The target is the PTS dihydroxyacetone transporter from Bacillales, possibly just one domain of it: MESMELASFQIISTVGGARSKITEALQCARQRNFTEAYQKIDEANEFLKEGHKNHVDLIQKEADGQEIPFSMLFMHAEDQFMSVYLLRDIAYEMIAMWKEIK

The starting design is a 75-residue minibinder: MFEDIFELFLEKKQEVAIEKIKEARKIVKEVGIDEKTVNKILKKLIKGFPDVLSPEDINALIEILDDFLDEEEEN

Folding the sequences together gives this model.
Amino acid sequence: MESMELASFQIISTVGGARSKITEALQCARQRNFTEAYQKIDEANEFLKEGHKNHVDLIQKEADGQEIPFSMLFMHAEDQFMSVYLLRDIAYEMIAMWKEIK
Amino acid sequence: MFEDIFELFLEKKQEVAIEKIKEARKIVKEVGIDEKTVNKILKKLIKGFPDVLSPEDINALIEILDDFLDEEEEN
Repeated sequence: MESMELASFQIISTVGGARSKITEALQCARQRNFTEAYQKIDEANEFLKEGHKNHVDLIQKEADGQEIPFSMLFMHAEDQFMSVYLLRDIAYEMIAMWKEIK
Repeated sequence: MFEDIFELFLEKKQEVAIEKIKEARKIVKEVGIDEKTVNKILKKLIKGFPDVLSPEDINALIEILDDFLDEEEEN
């Protein structure tokens, strides 16, 4: 119970970090600072790797037959994680488009 | 179970969304569309993604695109 809630909060925290870095990357690209923009995407990727590890750890506990208690917070964390993962991919393509214009 | 099936379905929807963005990028590269038009196209595409992006993430993208469009109106 406590470990499931802790894992969910850790996923939500890493998602927040990734979203923040992606937003910074888009602002950098808006100012045509593309090197910095891509560096911010790399930083977002590190947050996403951390969240993925936490997600894998929970899947391993379920596979080991541990009871998965209340899942509403976890489902929210997964929804947020999947959304930010797509946000990162979209932002990368947008940055590339802006760089290619002109 | 059902959650597994919904996650696979969501992944397919996400693949469709990113492919639309990549197709737009290809057209921009081939045709040389101006930045204002590109950003308007992106805004329309992203507004069509509520099944795959959270409202917070849609808003973050839309705010950046609106900032671009507001600056181009000043010039």

The site is mostly helical. Target Met82, Leu86, Leu87, Ile90, Met94, Met97, Trp98 and Ile101 form a hydrophobic strip, with Arg19 and Arg30 along one side, Asp89, Glu93 and Glu100 along the other, and Ser83 near one end. The binder meets it with three helices and the loop between helices 2 and 3.

All structures and binding effects here are computed, not measured. Each step changes several binder residues in the template, the best design so far, so individual causes can only be inferred.

## Step 1

The changes are p.Ile18Met + p.Ser54Glu + p.Asp57Asn. Ile18 rests on target Asp89 and Ile90. Ser54 and Asp57 hydrogen-bond to target Ser83, and Asp57 also pairs with Arg19.

The variant is predicted to be a severely compromised binder. Met18 adds target Leu86, but Glu54 loses the side-chain bond to Ser83 and approaches acidic Asp79, while Asn57 reduces the salt bridge to a hydrogen bond. Poorer charge matching may outweigh the extra packing.

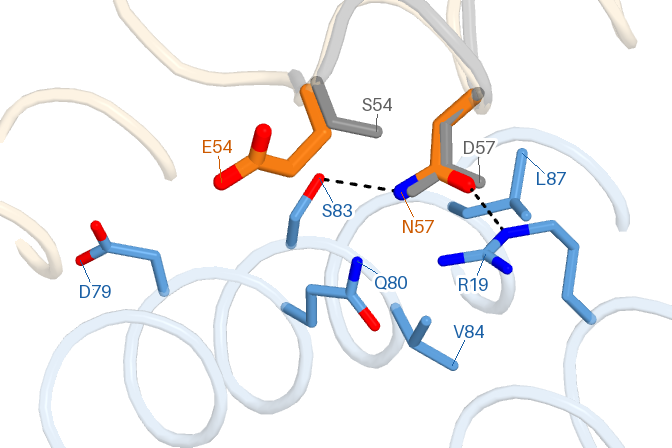
p.Asp57Asn + p.Ser54Glu near target Arg19, Asp79 and Ser83, with old side chains gray, new ones orange and target residues blue. In every panel, a dashed line is a polar contact in that particular model; the text counts only contacts that most of the models share.

## Step 2

In p.Gln14Lys + p.Ala17Lys + p.Arg25Gly + p.Glu35Lys, Gln14 starts out hydrogen-bonded to the target's Met82 backbone, Ala17 grazes Leu86 and Glu35 touches Ile101. Arg25 forms salt bridges with target Glu93 and Glu100 and lies over Ala96 and Met97.

This set falls far short of the template in prediction, with no reliable binding pose. Glycine cannot supply Arg25's charge or packing and tends to weaken helices, which may contribute.

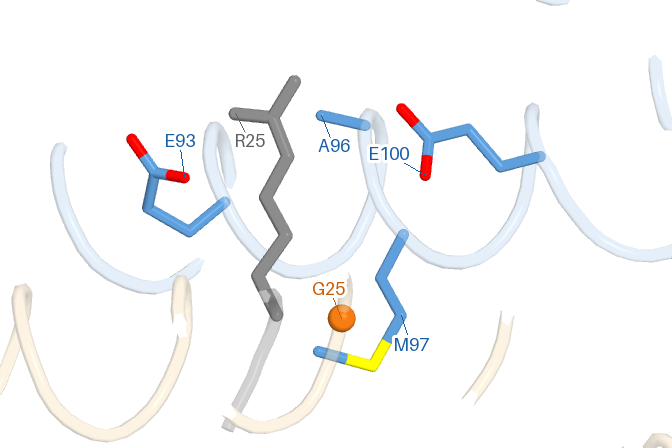
p.Arg25Gly near target Glu93, Met97 and Glu100.

## Step 3

Next comes p.Ala24Val + p.Arg25Tyr + p.Leu65Lys. Ala24 skims target Met97, Arg25 pairs with the target's glutamates, and Leu65 lies against Met94.

Predicted association is strongly disfavored relative to the template, and the pose is uncertain. Removing a charge from an acidic patch while adding one beside a methionine plausibly mismatches both surfaces.

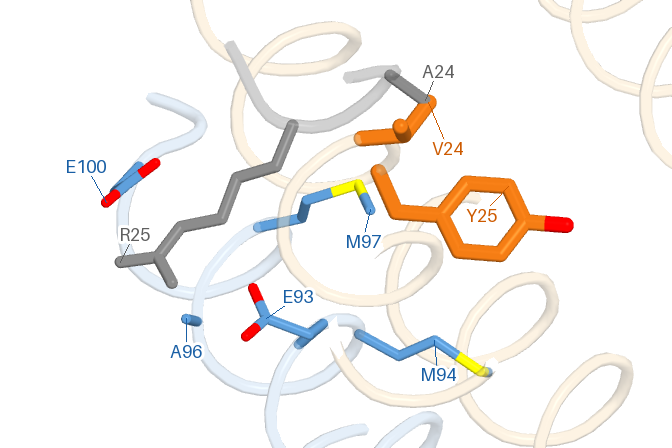
p.Arg25Tyr + p.Ala24Val, overlaid on the template's pose, near target Glu93, Met97 and Glu100.

## Step 4

This step makes p.Ile46Arg + p.Ala60Val + p.Phe68Glu + p.Glu71Pro. Ile46 lightly touches target Ile90 and Met94, and Ala60 grazes Thr23. Phe68 lies on target Trp98 and Arg30, the salt-bridge partner of Glu71.

The computed verdict is strongly destabilizing for binding, with no trustworthy pose. Arginine may sit badly by the hydrophobic strip, while proline removes an acid and can disrupt helix 3.

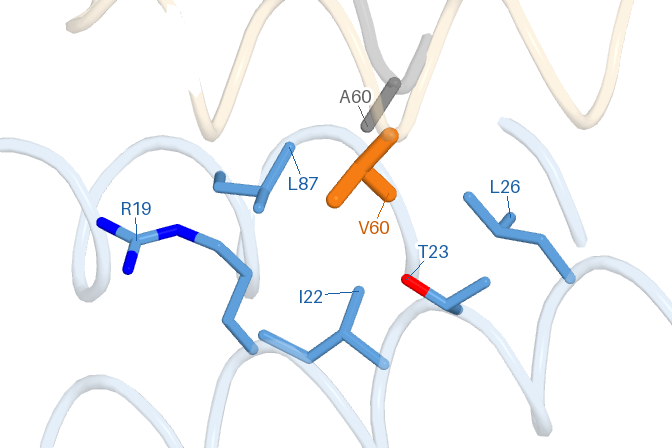
p.Ala60Val near target Arg19, Thr23 and Leu26.

## Step 5

Here p.Ile18Met + p.Glu56Gln + p.Asp57Asn alters the contact with target Asp89 and Ile90 and two binder acids near target Arg19. Glu56 only brushes that arginine, while Asp57 pairs with it.

The changes push predicted binding sharply downward. Gln56 and Asn57 both touch Arg19, but without a salt bridge. The pose shifts, and binder Ser54 loses its side-chain bond to target Ser83. Lost negative charge is a likely cause, although Met18 is also shared with step 1.

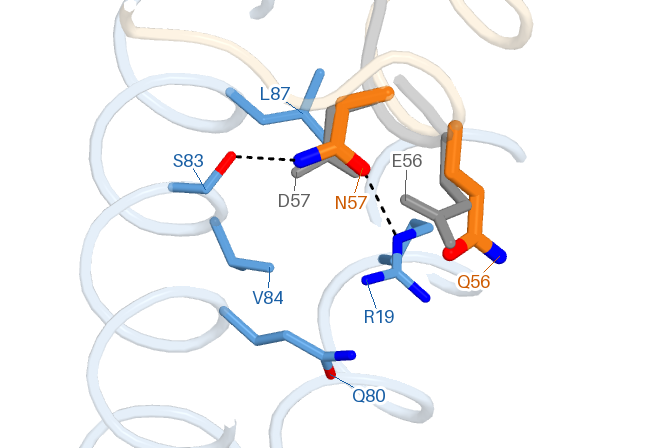
p.Asp57Asn + p.Glu56Gln near target Arg19, Gln80 and Ser83.

## Step 6

The set is p.Glu11Val + p.Ile18Phe + p.Leu61Trp + p.Glu71Gln. Glu11 grazes target Met82, Ile18 meets Asp89 and Ile90, and Glu71 pairs with Arg30. Leu61 nestles among target Leu87, Ile90 and Met94.

The variant is modelled as a far poorer binder, without a dependable pose. Tryptophan may be too large for the space leucine fills, and Gln71 cannot form a salt bridge.

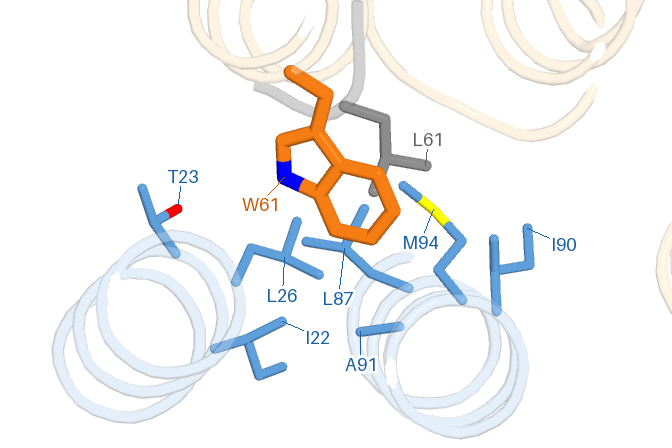
p.Leu61Trp among target Leu26, Leu87, Ile90 and Met94.

## Step 7

With p.Ala17Lys + p.Ile21Met + p.Glu35Pro + p.Glu56Ala, the affected contacts are Ile21 on target Glu93 and Glu35 on Ile101, plus light ones from Ala17 to Leu86 and Glu56 to Arg19 and Gln80.

The set is predicted to underperform the template badly, and no clear pose emerges. These modest contacts hardly explain that, though lysine beside target Leu86 recurs from step 2.

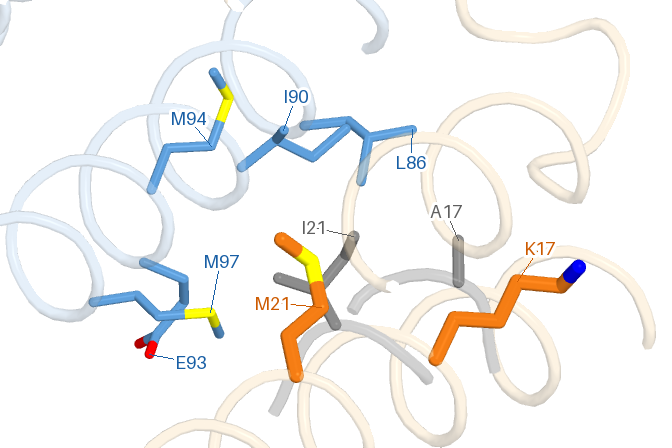
p.Ile21Met + p.Ala17Lys near target Leu86, Ile90 and Glu93.

## Step 8

The changes are p.Leu42Tyr + p.Leu61Met + p.Glu71Phe. Leu42 covers target Met94 and Met97, Leu61 sits on the hydrophobic strip, and Glu71 pairs with Arg30.

Computed association is less favorable than the template's. Tyr42 keeps the same partners and Met61 extends to target Leu26 and Ala91, but Phe71 merely leans on Arg30. The added packing may not repay the lost salt bridge.

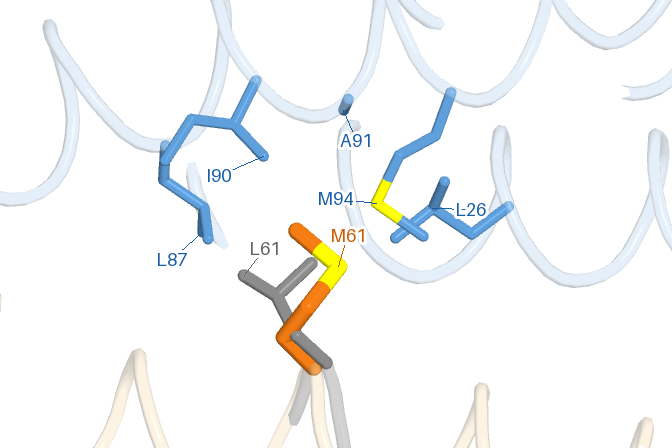
p.Leu61Met among target Leu26, Leu87, Ile90, Ala91 and Met94.

## Step 9

In p.Glu35Asp + p.Val38Leu + p.Leu65Lys, the outgoing Glu35 touches target Ile101, Val38 meets Met97 and Ile101, and Leu65 meets Met94.

The prediction is a large destabilization of binding, with the pose unresolved. The first two changes are chemically mild, so suspicion falls on lysine beside target Met94, as in step 3.

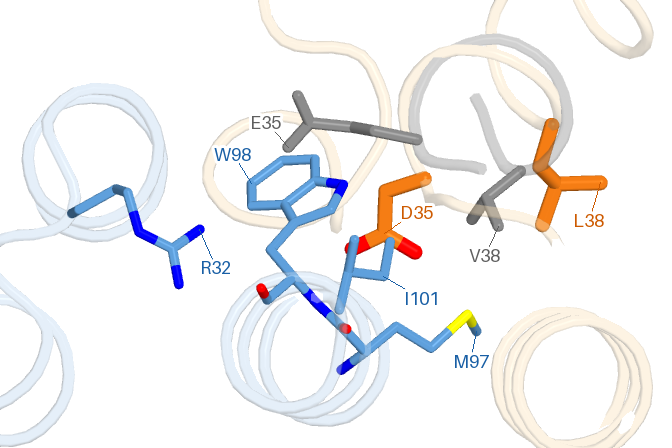
p.Val38Leu + p.Glu35Asp, overlaid on the template's pose, near target Met97, Trp98 and Ile101.

## Step 10

Next is p.Lys22Tyr + p.Leu53Asn + p.Phe68Trp. Lys22 lies against target Glu93, the loop residue Leu53 covers Leu86 and Leu87, and Phe68 meets Arg30 and Trp98.

Modelled binding drops steeply, and the binder has no well-defined placement. Polar asparagine is probably a poor cover for the target's leucines, and the larger aromatics may add crowding.

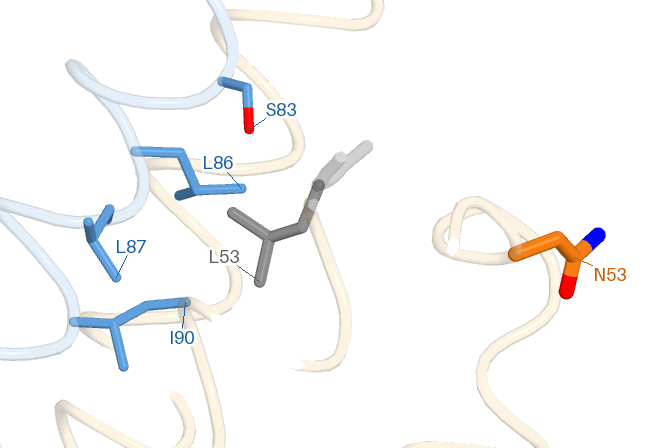
p.Leu53Asn, overlaid on the template's pose, near target Ser83, Leu86 and Leu87.

## Step 11

This step makes p.Ala17Glu + p.Ser54Leu + p.Leu61Val. Ala17 grazes target Leu86, Ser54 hydrogen-bonds to Ser83, and Leu61 reaches Leu87, Ile90 and Met94.

The variant is expected to be a much weaker binder and has no reliable pose. Leu54 lacks serine's hydroxyl, and the shorter Val61 may leave a gap over the strip.

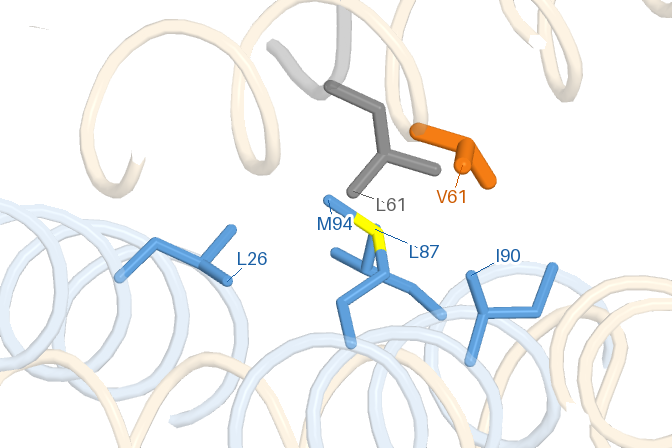
p.Leu61Val, overlaid on the template's pose, near target Leu87, Ile90 and Met94.

## Step 12

The set p.Glu11Val + p.Leu53Trp + p.Leu61Tyr + p.Leu65Met replaces a glutamate skimming target Met82 and the leucines covering target Leu86, Leu87, Ile90 and Met94.

It trails the template by a wide predicted margin, with no convincing pose. The new residues are largely hydrophobic, so shape is the likelier problem: bulky rings may hold the helices apart.

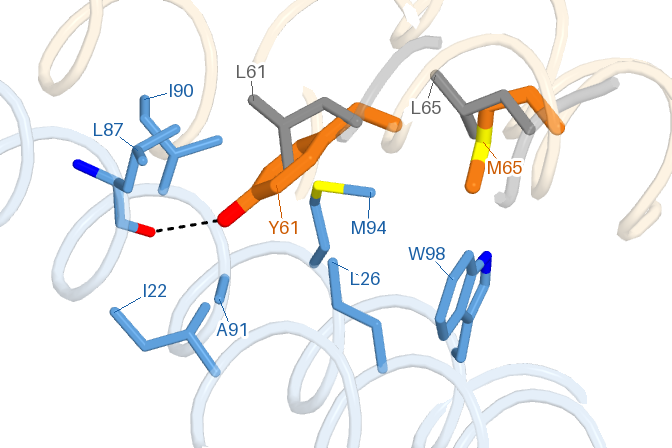
p.Leu61Tyr + p.Leu65Met near target Leu87, Met94 and Trp98.

## Step 13

Helix 1 receives p.Ala17Trp + p.Ile18Lys + p.Arg25Phe + p.Lys29Arg. Ala17 grazes target Leu86, Ile18 meets Asp89 and Ile90, Arg25 bridges Glu93 and Glu100, and Lys29 just reaches Glu100.

Predicted association is disfavored relative to the template. Trp17 settles on target Leu86 and Phe25 on Glu93, Met94 and Met97, but Lys18 makes little contact and binder Gln14 loses its bond to target Met82. Arg29 forms a salt bridge with target Glu100, perhaps partly compensating for the loss of Arg25.

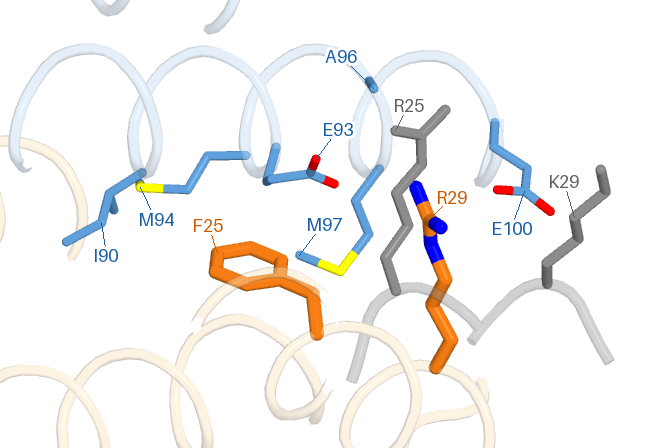
p.Arg25Phe + p.Lys29Arg near target Glu93, Met97 and Glu100.

## Step 14

The changes are p.Ile18Leu + p.Glu35Asn + p.Ala60Leu + p.Phe68Ala. Ile18 touches target Asp89 and Ile90, Glu35 touches Ile101, Ala60 grazes Thr23, and Phe68 lies on Arg30 and Trp98.

The computed verdict is stabilizing for binding, and this variant becomes the template. Leu18 retains target Asp89 and Leu60 now lies against Arg19, while Asn35 and Ala68 make only slight contact. Leu60 may fill spare room, and leucine and alanine both favor helices, but no change can be credited alone.

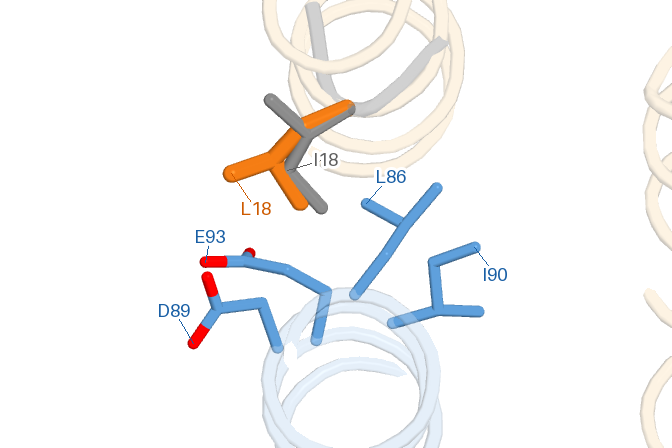
p.Ile18Leu near target Leu86, Asp89 and Ile90.

## Step 15

Next comes p.Glu11Gln + p.Val28Asn + p.Glu71Asp. In the template, Glu11 brushes target Met82, Val28 rests on Ile101, and Glu71 pairs with Arg30.

The changes push predicted binding upward, and all are carried into the new template. Gln11 and Asn28 touch the target only lightly. Asp71 keeps the salt bridge, and binder Asp67 regains a contact with target Arg30 lost in step 14. The shorter acid may fit better, though the contacts explain little of the gain.

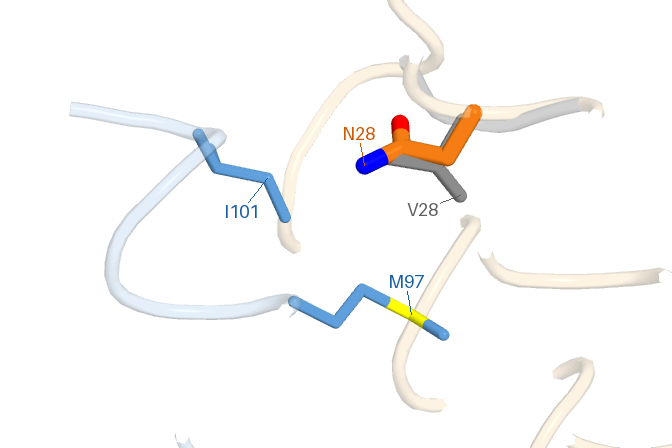
p.Val28Asn near target Met97 and Ile101.

## Step 16

In p.Phe2Lys + p.Arg25Trp + p.Val52Glu + p.Leu53Met, Phe2 has no lasting target contact to lose. Arg25 holds target Glu93 and Glu100, Val52 covers Leu86, and Leu53 meets Ser83, Leu86 and Leu87.

The variant is predicted to be a greatly impaired binder, with an uncertain pose. Losing Arg25's salt bridges and placing an acid against target Leu86 are both plausible causes.

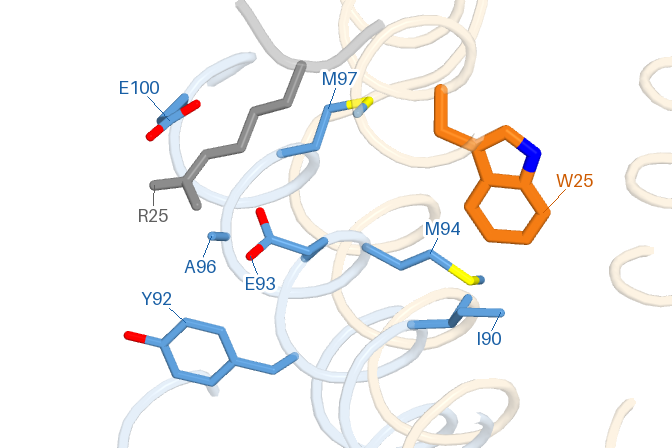
p.Arg25Trp, overlaid on the template's pose, near target Glu93, Met97 and Glu100.

## Step 17

The set is p.Leu18Met + p.Asn28Val + p.Ser54Glu. Leu18 now touches target Asp89 and Ile90, Asn28 skims Met97 and Ile101, and Ser54 hydrogen-bonds to Ser83.

It ranks far below the template in predicted binding. Met18 adds target Leu86 and Val28 regains Ile101, but Glu54 again loses the side-chain bond and approaches Asp79. Binder Leu60 moves from target Arg19 to Thr23. Repulsion is plausible, although Met18 accompanies every Glu54 variant and cannot be cleared.

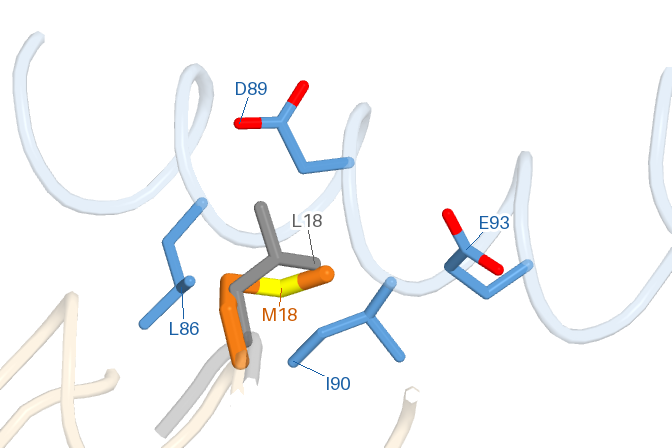
p.Leu18Met near target Leu86, Asp89 and Ile90.

## Step 18

This step makes p.Met1Tyr + p.Ala24Leu + p.Asn39Glu. Met1 lies on target Phe70, Ala24 grazes Met97, and Asn39 hydrogen-bonds to Trp98.

Modelled association is much less favorable than the template's. Tyr1 finds no stable partner, Leu24 gains nothing, and Glu39 keeps the hydrogen bond, while binder Val38 loses target Ile101. These small losses do not readily explain so large a drop.

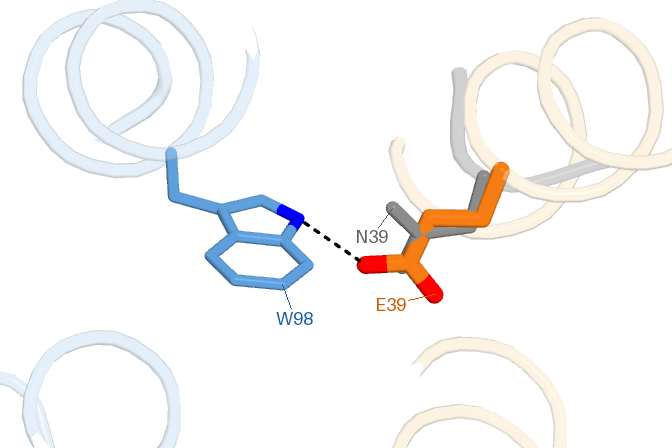
p.Asn39Glu beside target Trp98.

## Step 19

The changes are p.Glu3Gln + p.Arg25Glu + p.Ile46Val. Glu3 sits near the like charges of target Glu62 and Glu78, Arg25 pairs with Glu93 and Glu100, and Ile46 brushes Ile90 and Met94.

The computed effect on binding is strongly destabilizing. Gln3 removes a repulsion, but Val46 loses touch with the target, and Glu25 faces Glu93 with the same charge. That reversal probably dominates.

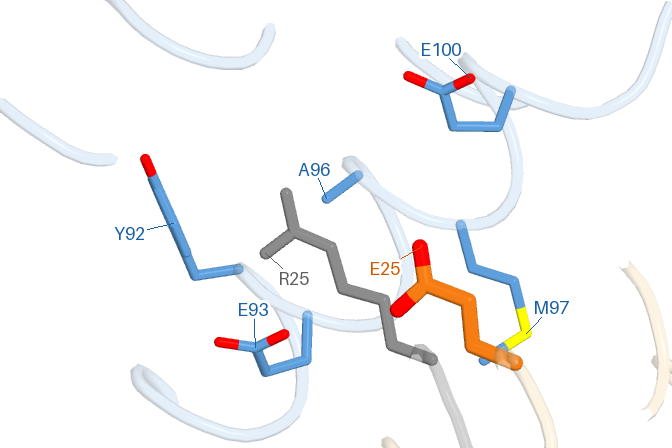
p.Arg25Glu near target Glu93, Met97 and Glu100.

## The resulting design

The best design is the step 15 template, which has a confidently modelled interface and is predicted to bind better than the start. It carries p.Glu11Gln + p.Ile18Leu + p.Val28Asn + p.Glu35Asn + p.Ala60Leu + p.Phe68Ala + p.Glu71Asp.

Its sequence is: MFEDIFELFLQKKQEVALEKIKEARKINKEVGIDNKTVNKILKKLIKGFPDVLSPEDINLLIEILDDALDDEEEN

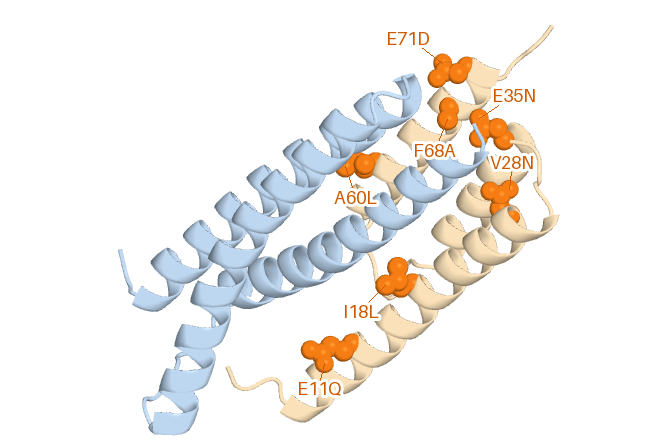
The whole final complex, with the target pale blue, the binder pale orange and side chains that differ from the start as orange spheres.

The predictions favor medium-sized aliphatic side chains over the target's hydrophobic strip, supplied by binder Leu18, Val38, Leu42, Val52, Leu53, Leu61 and Leu65. They also favor matched charges along its edges: binder Arg25 for target Glu93 and Glu100, Asp57 and Glu56 for Arg19, and an acid at binder position 71 for Arg30. Binder Ser54, Gln14 and Asn39 provide hydrogen bonds to target Ser83, the Met82 backbone and Trp98.

The gains come with changes around this core, including leucine at binder position 60 and alanine at 68, although none is tested alone. The predictions disfavor sets that replace binder Arg25 or Asp57, put an acid at 54, place charges at 17, 52 or 65, or introduce large aromatics at 53 or 61. Extra packing does not appear to compensate for a lost salt bridge or hydrogen bond.